# Changing a minibinder against a BFD-like domain, round by round

The target was a BFD-like [2Fe-2S]-binding domain-containing protein from Erysipelotrichales.

Target sequence: MKLEKIQKPDYLKVRHAMIAGARTIEDVKVMTDLDTVEYENDIKAILASICGCKGTSLQQVVTLANEGKTVEEIKEITGTATACGRCIHLLEAVVAAKK

Starting binder sequence: QSLKERYIERIIKRIKDNFLLVVKASDGSAEEMAIMHRFIALSDYAYEQVDDAKDTEESLQAIEDESNEYVDEIMADFRALQ

This is the structural model for those sequences.
Amino acid sequence: MKLEKIQKPDYLKVRHAMIAGARTIEDVKVMTDLDTVEYENDIKAILASICGCKGTSLQQVVTLANEGKTVEEIKEITGTATACGRCIHLLEAVVAAKK
Amino acid sequence: QSLKERYIERIIKRIKDNFLLVVKASDGSAEEMAIMHRFIALSDYAYEQVDDAKDTEESLQAIEDESNEYVDEIMADFRALQ
């Protein structure tokens, strides 16, 4: 996921709000002090992704796991976990859950 | 293994184990996907908290305690959906 404008402190505000249940731009607007108009594209990408580095959506990973794809196949198709590696454990869990 | 590596490994394992339980039990509803996103956010937040923390047992244990409280809250909300 390529974040265009948002910096680490503001990125973490979005992640912190998501822990509490933020799901939409409006949730982020109510729960944080962020300029959701200026950061709209960045916030949308954060809300949807399983992987902060590549921007792979959770839905995309779940769909591929339901099709029987392996961790390595999903990494090849989507690039998930190929940059920073921090989301590998989540990807592993999604694949493991579908077996 | 460094102190930070030991703590993040433990924190992430608990997040992963509970996330796996949710994914296994989920039928893909919007509410269950929202639960999954809370764990994703917690995982990323935990990594950043550990990165920024003092390299002491006290500071890192506080981060782990907070993470475990979030896991318990998320799982309670998930069980309420069931």
């Amino acid at each position: 996921m390529k974040l265009e404008k948002i910096q680490k402190p503001d990125y973490l505000k979005v992640r912190h709000a998501m822990i509490a249940g933020a799901r939409t731009i409006e949730d982020v607007k109510v729960m944080t002090d962020l300029d959701t108009v200026e950061y709209e594209n960045d916030i949308k990408a954060i809300l949807a992704s399983i992987c902060g580095c590549k921007g792979t959506s959770l839905q995309q990973v779940v769909t591929l796991a339901n099709e029987g794809k392996t961790v390595e196949e999903i990494k090849e198709i989507t690039g998930t976990a190929t940059a920073c590696g921090r989301c590998i454990h989540l990807l592993e869990a999604v694949v493991a859950a579908k077996k | 293994q460094s102190l930070k590596e030991r703590y993040i490994e433990r924190i992430i394992k608990r997040i992963k184990d509970n996330f796996l339980l949710v994914v296994k039990a989920s039928d893909g509803s919007a509410e269950e996907m929202a639960i999954m996103h809370r764990f994703i956010a917690l995982s990323d937040y935990a990594y950043e908290q550990v990165d920024d923390a003092k390299d002491t047992e006290e500071s890192l244990q506080a981060i782990e305690d907070e993470s475990n409280e979030y896991v318990d809250e998320i799982m309670a909300d998930f069980r309420a959906l069931q």

All structures and binding outcomes described here were computational predictions, and none was measured.

## Round 1

The starting binder received valine in place of Ala41 and phenylalanine in place of Ile74. Ala41, in helix 2, lay against the target's Arg15 and Met18, while Ile74, in helix 3, only grazed its Ile19.

Once these changes were made, the predicted interaction was undermined, and both were dropped. Both new side chains touched Ile19, but the binder's Asp44 no longer rested against the target's Tyr11. Crowding was a plausible cause, though either change could have been responsible.

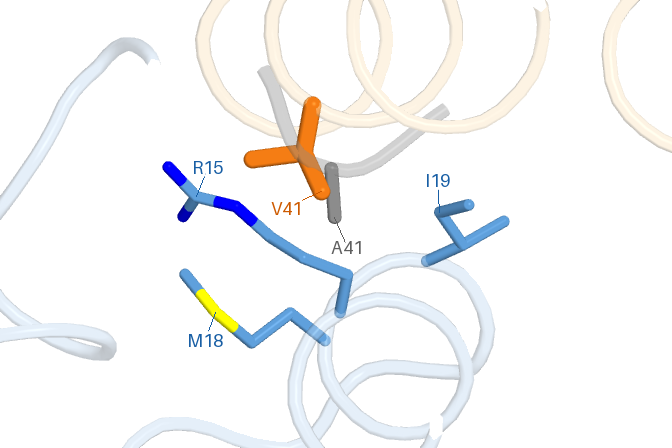
Valine in place of Ala41 beside Arg15, Met18 and Ile19, with the old side chain gray, the new one orange and target residues blue. Here and below, any dashes link polar atoms that lie close in one sampled model; some don't hold up in repeat predictions, and the text doesn't count them.

## Round 2

Helix 2 took lysine in place of Arg38 and glutamate in place of Tyr47. Arg38 had hydrogen-bonded to the backbone of the target's Ile19 and touched Ile19 and Gly21; Tyr47 had leaned on its Arg86.

Predicted engagement of the target waned, so neither change was kept. Glu47 still touched Arg86, and the binder's Asp44 gained a salt bridge there. Lys38 kept the positive charge but lost the backbone bond and Gly21, suggesting that arginine's reach and shape might matter.

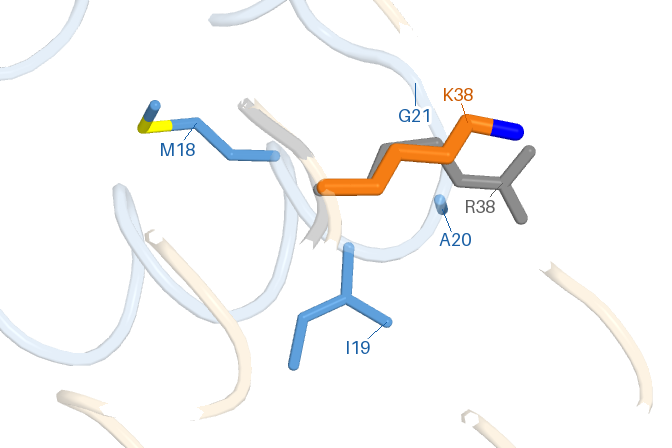
Lysine in place of Arg38, with target residues Met18 to Gly21.

## Round 3

This round tried methionine in place of Ala41, the small binder residue facing the target's Arg15 and Met18.

The substitution sharply reduced predicted affinity and was discarded. Methionine reached the target's Ile50, and the binder's Tyr70 pressed closer to its His16, but Asp44 again lost its packing against target Tyr11. The site probably had too little room for a long side chain.

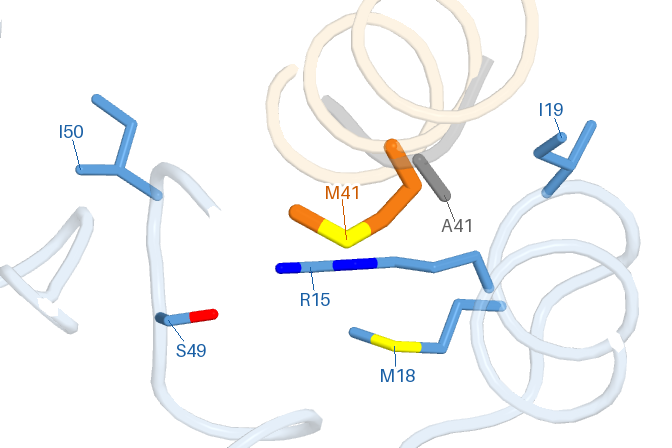
Methionine in place of Ala41 among the target's Arg15, Met18, Ile19 and Ile50.

## Round 4

The changes were asparagine in place of Arg38 and alanine in place of Ser43. These helix 2 residues had hydrogen-bonded to the target's Ile19 backbone and His89, respectively.

In this binder, the pair greatly reduced predicted binding and was not retained. Asn38 bonded to the target's Arg23 instead, while Ala43, lacking a hydroxyl, merely brushed its Leu90. Losing either original bond could have contributed.

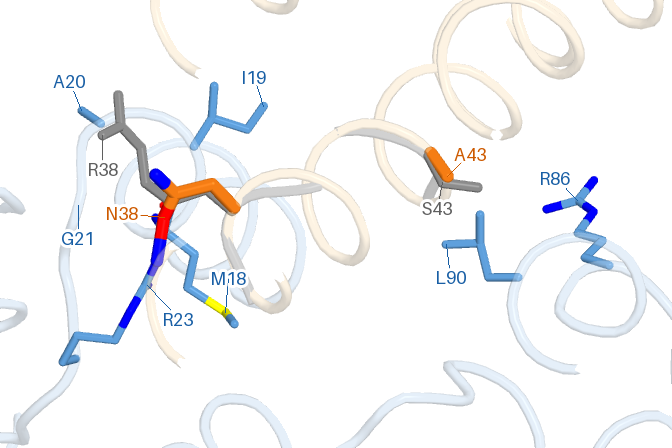
Asparagine in place of Arg38 and alanine in place of Ser43, near the target's Ile19, Gly21, Arg23 and Leu90.

## Round 5

The binder received tyrosine in place of Leu20 and aspartate in place of Glu48. Leu20, in helix 1, had covered the target's Ala93 and Ala96. Glu48, in helix 2, had touched its Leu12 and formed salt bridges with Lys8 and Arg86.

Once these were introduced, the modelled interaction persisted essentially unaltered, and the starting design stayed. Asp48 kept both bridges, and the binder's Asp44 added one to Arg86. Tyr20 extended to the target's Ala97 as the binder's Lys24 left it, perhaps an even exchange.

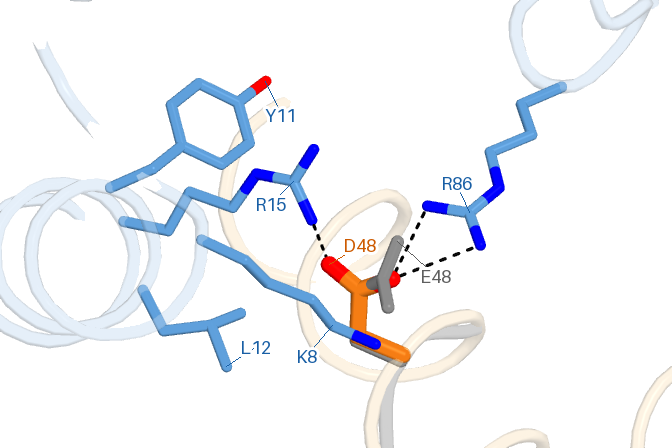
Aspartate in place of Glu48 near the target's Lys8, Leu12 and Arg86.

## Round 6

Next came lysine in place of Ile40, a helix 2 residue nestled against the target's Ile50, Leu58 and Leu90.

With this change made, the computed interaction was undermined, and isoleucine stayed. Lysine bonded to the backbone of the target's Ser49 but lost Leu58 and came close to the positive Arg15. The binder's Asp44 also lost its hold on target Tyr11. Charge repulsion and poorer coverage of a hydrophobic patch likely outweighed the new bond.

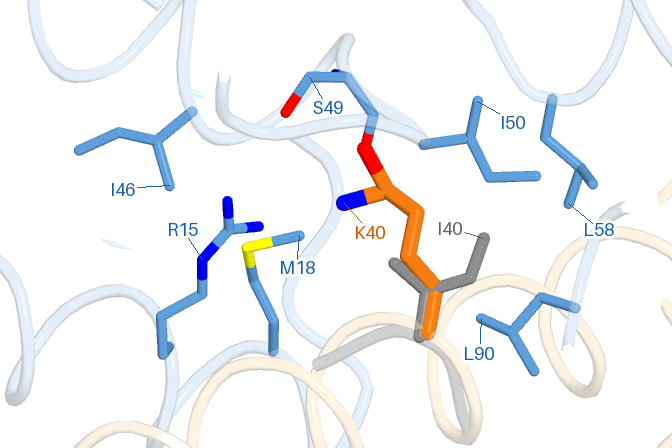
Lysine in place of Ile40 among the target's Arg15, Ser49, Ile50, Leu58 and Leu90.

## Round 7

Helix 2 took leucine in place of Ala41 and lysine in place of Tyr45. Ala41 had faced the target's Arg15 and Met18, and Tyr45 its His16 and Ile19.

Predicted engagement by this variant waned steeply, and it was set aside. Leu41 reached Ile19, but Lys45 lost His16, and the binder's Arg38 lost its grip on the target's Ile19 and Gly21. Bulk at position 41 may have displaced that arginine, although the lysine's share was unknown.

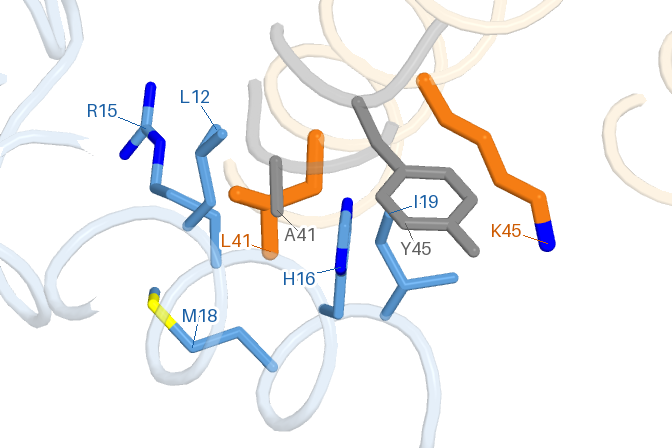
Leucine in place of Ala41 and lysine in place of Tyr45, beside the target's Arg15, His16, Met18 and Ile19.

## Round 8

The change was leucine in place of Lys24, which touched the target's Ala97 from helix 1.

This substitution was about neutral for predicted affinity and was not adopted. Leucine made the same contact, suggesting that the positive charge contributed little.

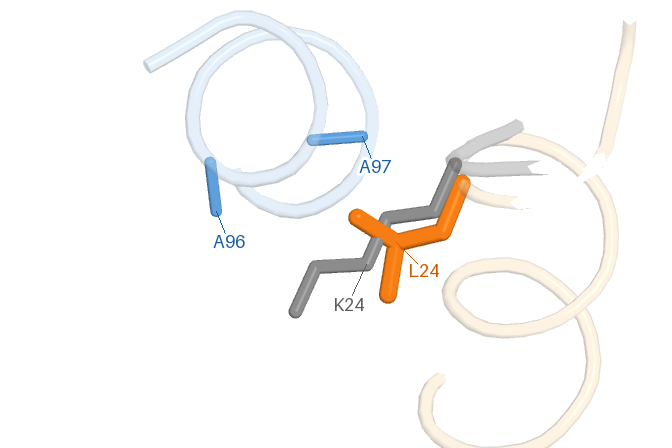
Leucine in place of Lys24 near the target's Ala96 and Ala97.

## Round 9

The same position beside the target's Ala97 then took glutamate in place of Lys24.

In this binder, the charge reversal did not appreciably alter predicted binding, so lysine remained. Glutamate also touched Ala97, a contact that apparently needed only a few side-chain carbons.

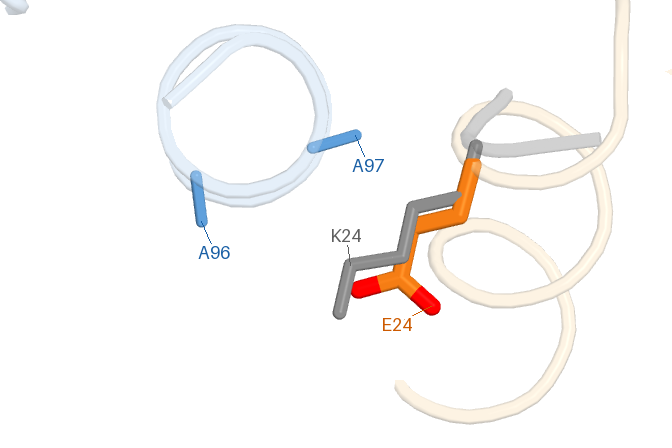
Glutamate in place of Lys24 near the target's Ala96 and Ala97.

## Round 10

Helix 1 received valine in place of Ile12, which rested on the target's His89.

Once valine was introduced, the predicted interaction stayed much the same, and the change was not kept. The shorter side chain still reached His89, so isoleucine's extra carbon seemed dispensable.

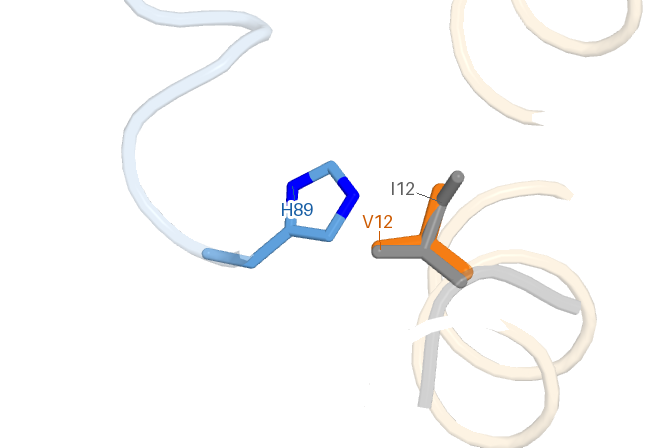
Valine in place of Ile12 beside the target's His89.

## Round 11

This round tested leucine in place of Tyr45, whose ring lay across the target's His16 and Ile19.

After the change, the modelled interaction was undermined, and tyrosine was retained. Leucine touched both residues, but the binder's Tyr70 lost its hydrogen bond to His16. A broad, flat ring may have fitted this surface better than a branched chain.

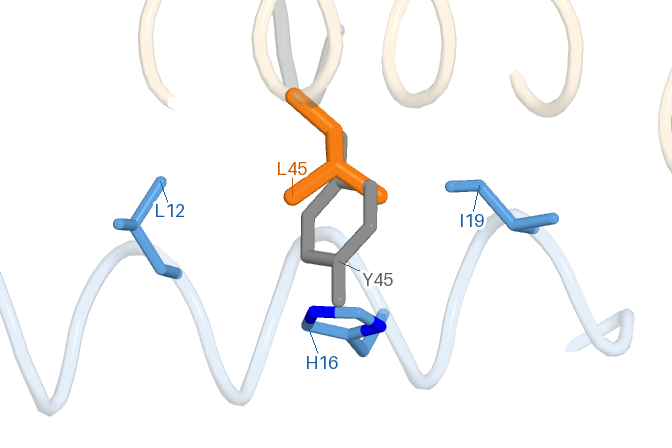
Leucine in place of Tyr45 beside the target's Leu12, His16 and Ile19.

## Round 12

The binder took tyrosine in place of Leu20 and asparagine in place of Tyr70. Leu20 had covered the target's Ala93 and Ala96; Tyr70, in helix 3, had bonded to its His16 and touched Ile19.

Predicted engagement intensified, and this variant became the best design so far, carrying both changes forward. Tyr20 lay over Ala96 and Ala97. Asn70 kept Ile19 without the His16 bond, and the binder's Tyr45 reached the target's Leu12. A smaller neighbour may have let Tyr45 settle, but neither change was tested alone; Tyr20 had brought no net gain alongside Asp48 in round 5.

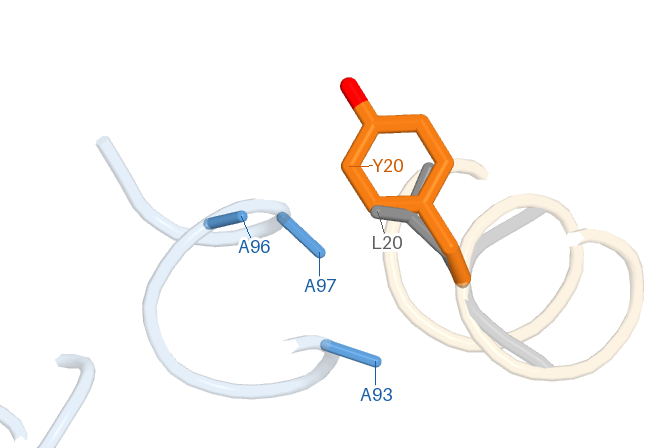
Tyrosine in place of Leu20 over the target's Ala93, Ala96 and Ala97.

## Round 13

The changes were alanine in place of Val23 and glutamate in place of Arg38. Val23, in helix 1, had touched the target's Val94 and Ala97, while Arg38 had held its Ile19 backbone.

These substitutions reduced predicted affinity and were dropped. Glu38 formed a salt bridge with the target's Arg23, which the binder's His37 released. The backbones of binder residues 23 and 26 bonded to target Lys98. These gains apparently did not repay the lost valine packing and arginine bond.

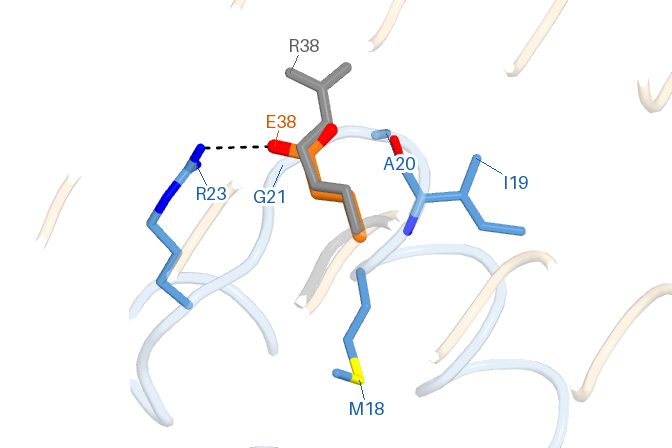
Glutamate in place of Arg38 near the target's Ile19, Gly21 and Arg23.

## Round 14

Helix 2 received leucine in place of His37. In the best design so far, this histidine had hydrogen-bonded to the target's Arg23 and touched its Ala48 and Leu58.

In this binder, leucine boosted predicted binding and was carried forward. It gave up Arg23, kept Ala48 and Leu58, and added the target's Met18. A nonpolar side chain probably suited these hydrophobic neighbours better than a polar ring, which is costly to pull away from water.

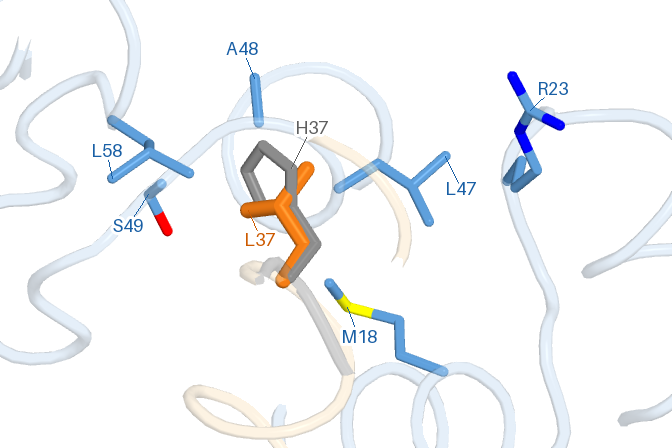
Leucine in place of His37 among the target's Met18, Arg23, Ala48 and Leu58.

## Round 15

Next came glutamine in place of Asn70, which touched the target's Ile19 from helix 3.

Once it was introduced, the computed interaction persisted largely unaltered, so asparagine stayed. The longer amide still touched only Ile19, evidently finding no new partner.

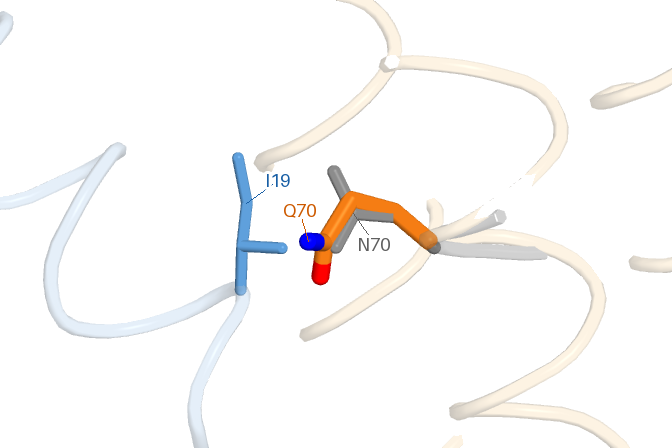
Glutamine in place of Asn70 beside the target's Ile19.

## Round 16

The binder took methionine in place of Tyr20 and aspartate in place of Ala34. Tyr20 had covered the target's Ala96 and Ala97, and Ala34, in helix 2, had touched its Arg23.

With both changes made, the predicted interaction was undermined, and neither was kept. Met20 traded Ala96 for Ala93, while Asp34 gained a salt bridge to Arg23. The contacts did not clearly explain the decline.

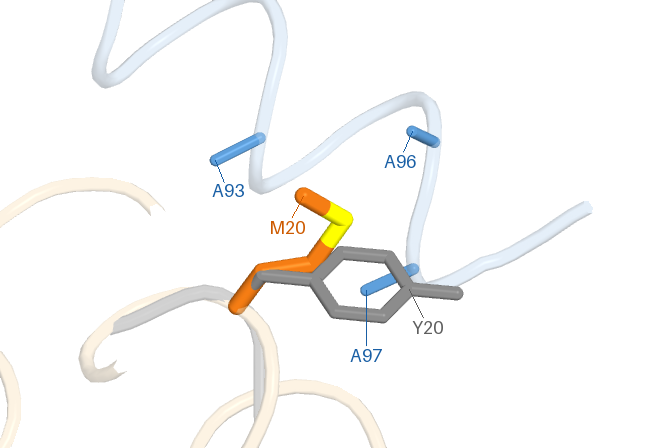
Methionine in place of Tyr20 near the target's Ala93, Ala96 and Ala97.

## Round 17

This round tried leucine in place of Ala41 on its own, opposite the target's Arg15 and Met18.

Modelled engagement waned sharply, and alanine remained. Leucine kept both contacts, but the binder's Arg38 lost the target's Ile19 backbone and Gly21, and Ala34 lost target Arg23. New backbone bonds from binder residues 23 and 26 to target Lys98 did not compensate. With valine and methionine also appearing in poorer designs, bulk here most likely kept helix 2 from seating closely.

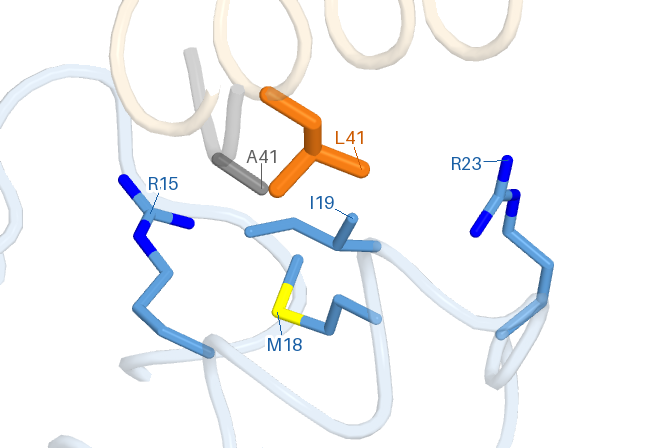
Leucine in place of Ala41 near the target's Arg15, Met18, Ile19 and Arg23.

## Round 18

The changes were isoleucine in place of Phe19 and glutamate in place of Tyr47. Phe19, in helix 1, had spanned the target's Leu90, Ala93 and Val94; Tyr47 had leaned on its Arg86.

The substitutions reduced predicted affinity and were discarded. Ile19 of the binder fell short of Val94, although its Val23 and Ser43 gained contacts with the target's Lys98 and Leu90. Glu47 touched Arg86 without forming a salt bridge. Losing either aromatic ring could have been costly.

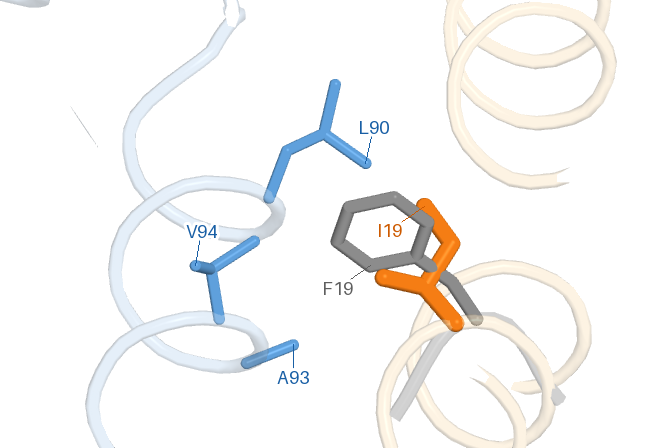
Isoleucine in place of the binder's Phe19 beside the target's Leu90, Ala93 and Val94.

## Round 19

Helix 1 received aspartate in place of Glu9, which had no lasting contact with the target.

In this binder, the change did not noticeably alter predicted binding and was not adopted. Aspartate likewise made no steady contact, which probably explained the indifference.

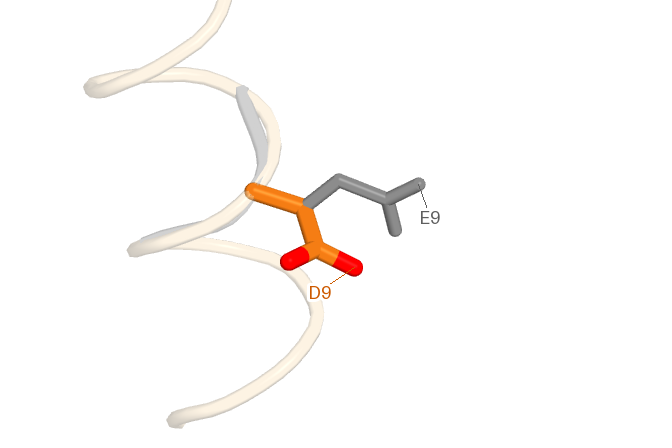
Aspartate in place of Glu9, with no target residue close enough to be drawn.

## The best design and what this target wants

The best design overall came from round 14, with tyrosine in place of Leu20, leucine in place of His37 and asparagine in place of Tyr70. It was predicted to bind better than the starting design, with a confidently modelled interface.

Final binder sequence: QSLKERYIERIIKRIKDNFYLVVKASDGSAEEMAIMLRFIALSDYAYEQVDDAKDTEESLQAIEDESNENVDEIMADFRALQ

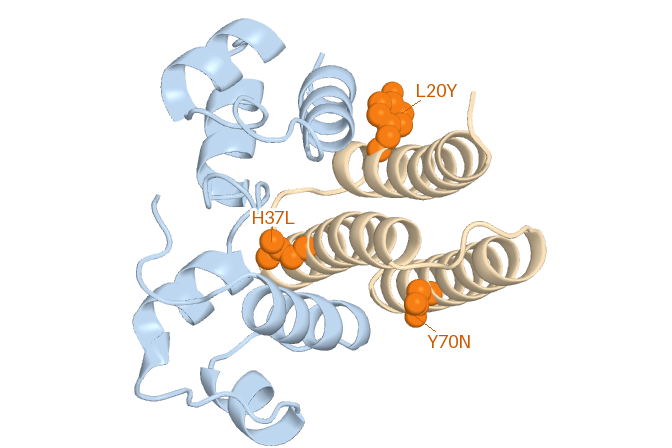
The final complex, with the target pale blue, the binder pale orange and side chains that differ from the start as orange spheres.

The predictions favored a hydrophobic centre on binder helix 2: Leu37 and Ile40 against the target's Met18, Ala48, Ile50, Leu58 and Leu90, with a small alanine at position 41. Beside these, they favored tyrosine at 45 and, from paired changes only, arginine at 38 to reach the target's Ile19 backbone. The binder's acidic Asp44, Glu48 and Asp51 complemented the target's Arg15, Lys8 and Arg86.

On helix 1, the favored design laid Phe19, Tyr20 and Val23 over the target's nonpolar stretch from Leu90 to Ala97, though their individual contributions were not isolated. Binder positions 9, 12 and 24 tolerated the changes tried, and position 70 accepted either amide.

The predictions argued most strongly against bulk at binder position 41, and also against a positive charge at 40. Variants lacking the aromatic ring at 19 or 47 fared worse too, always alongside another change. New salt bridges and hydrogen bonds did not guarantee a gain, whereas both predicted improvements gave up a hydrogen bond and made new nonpolar contacts.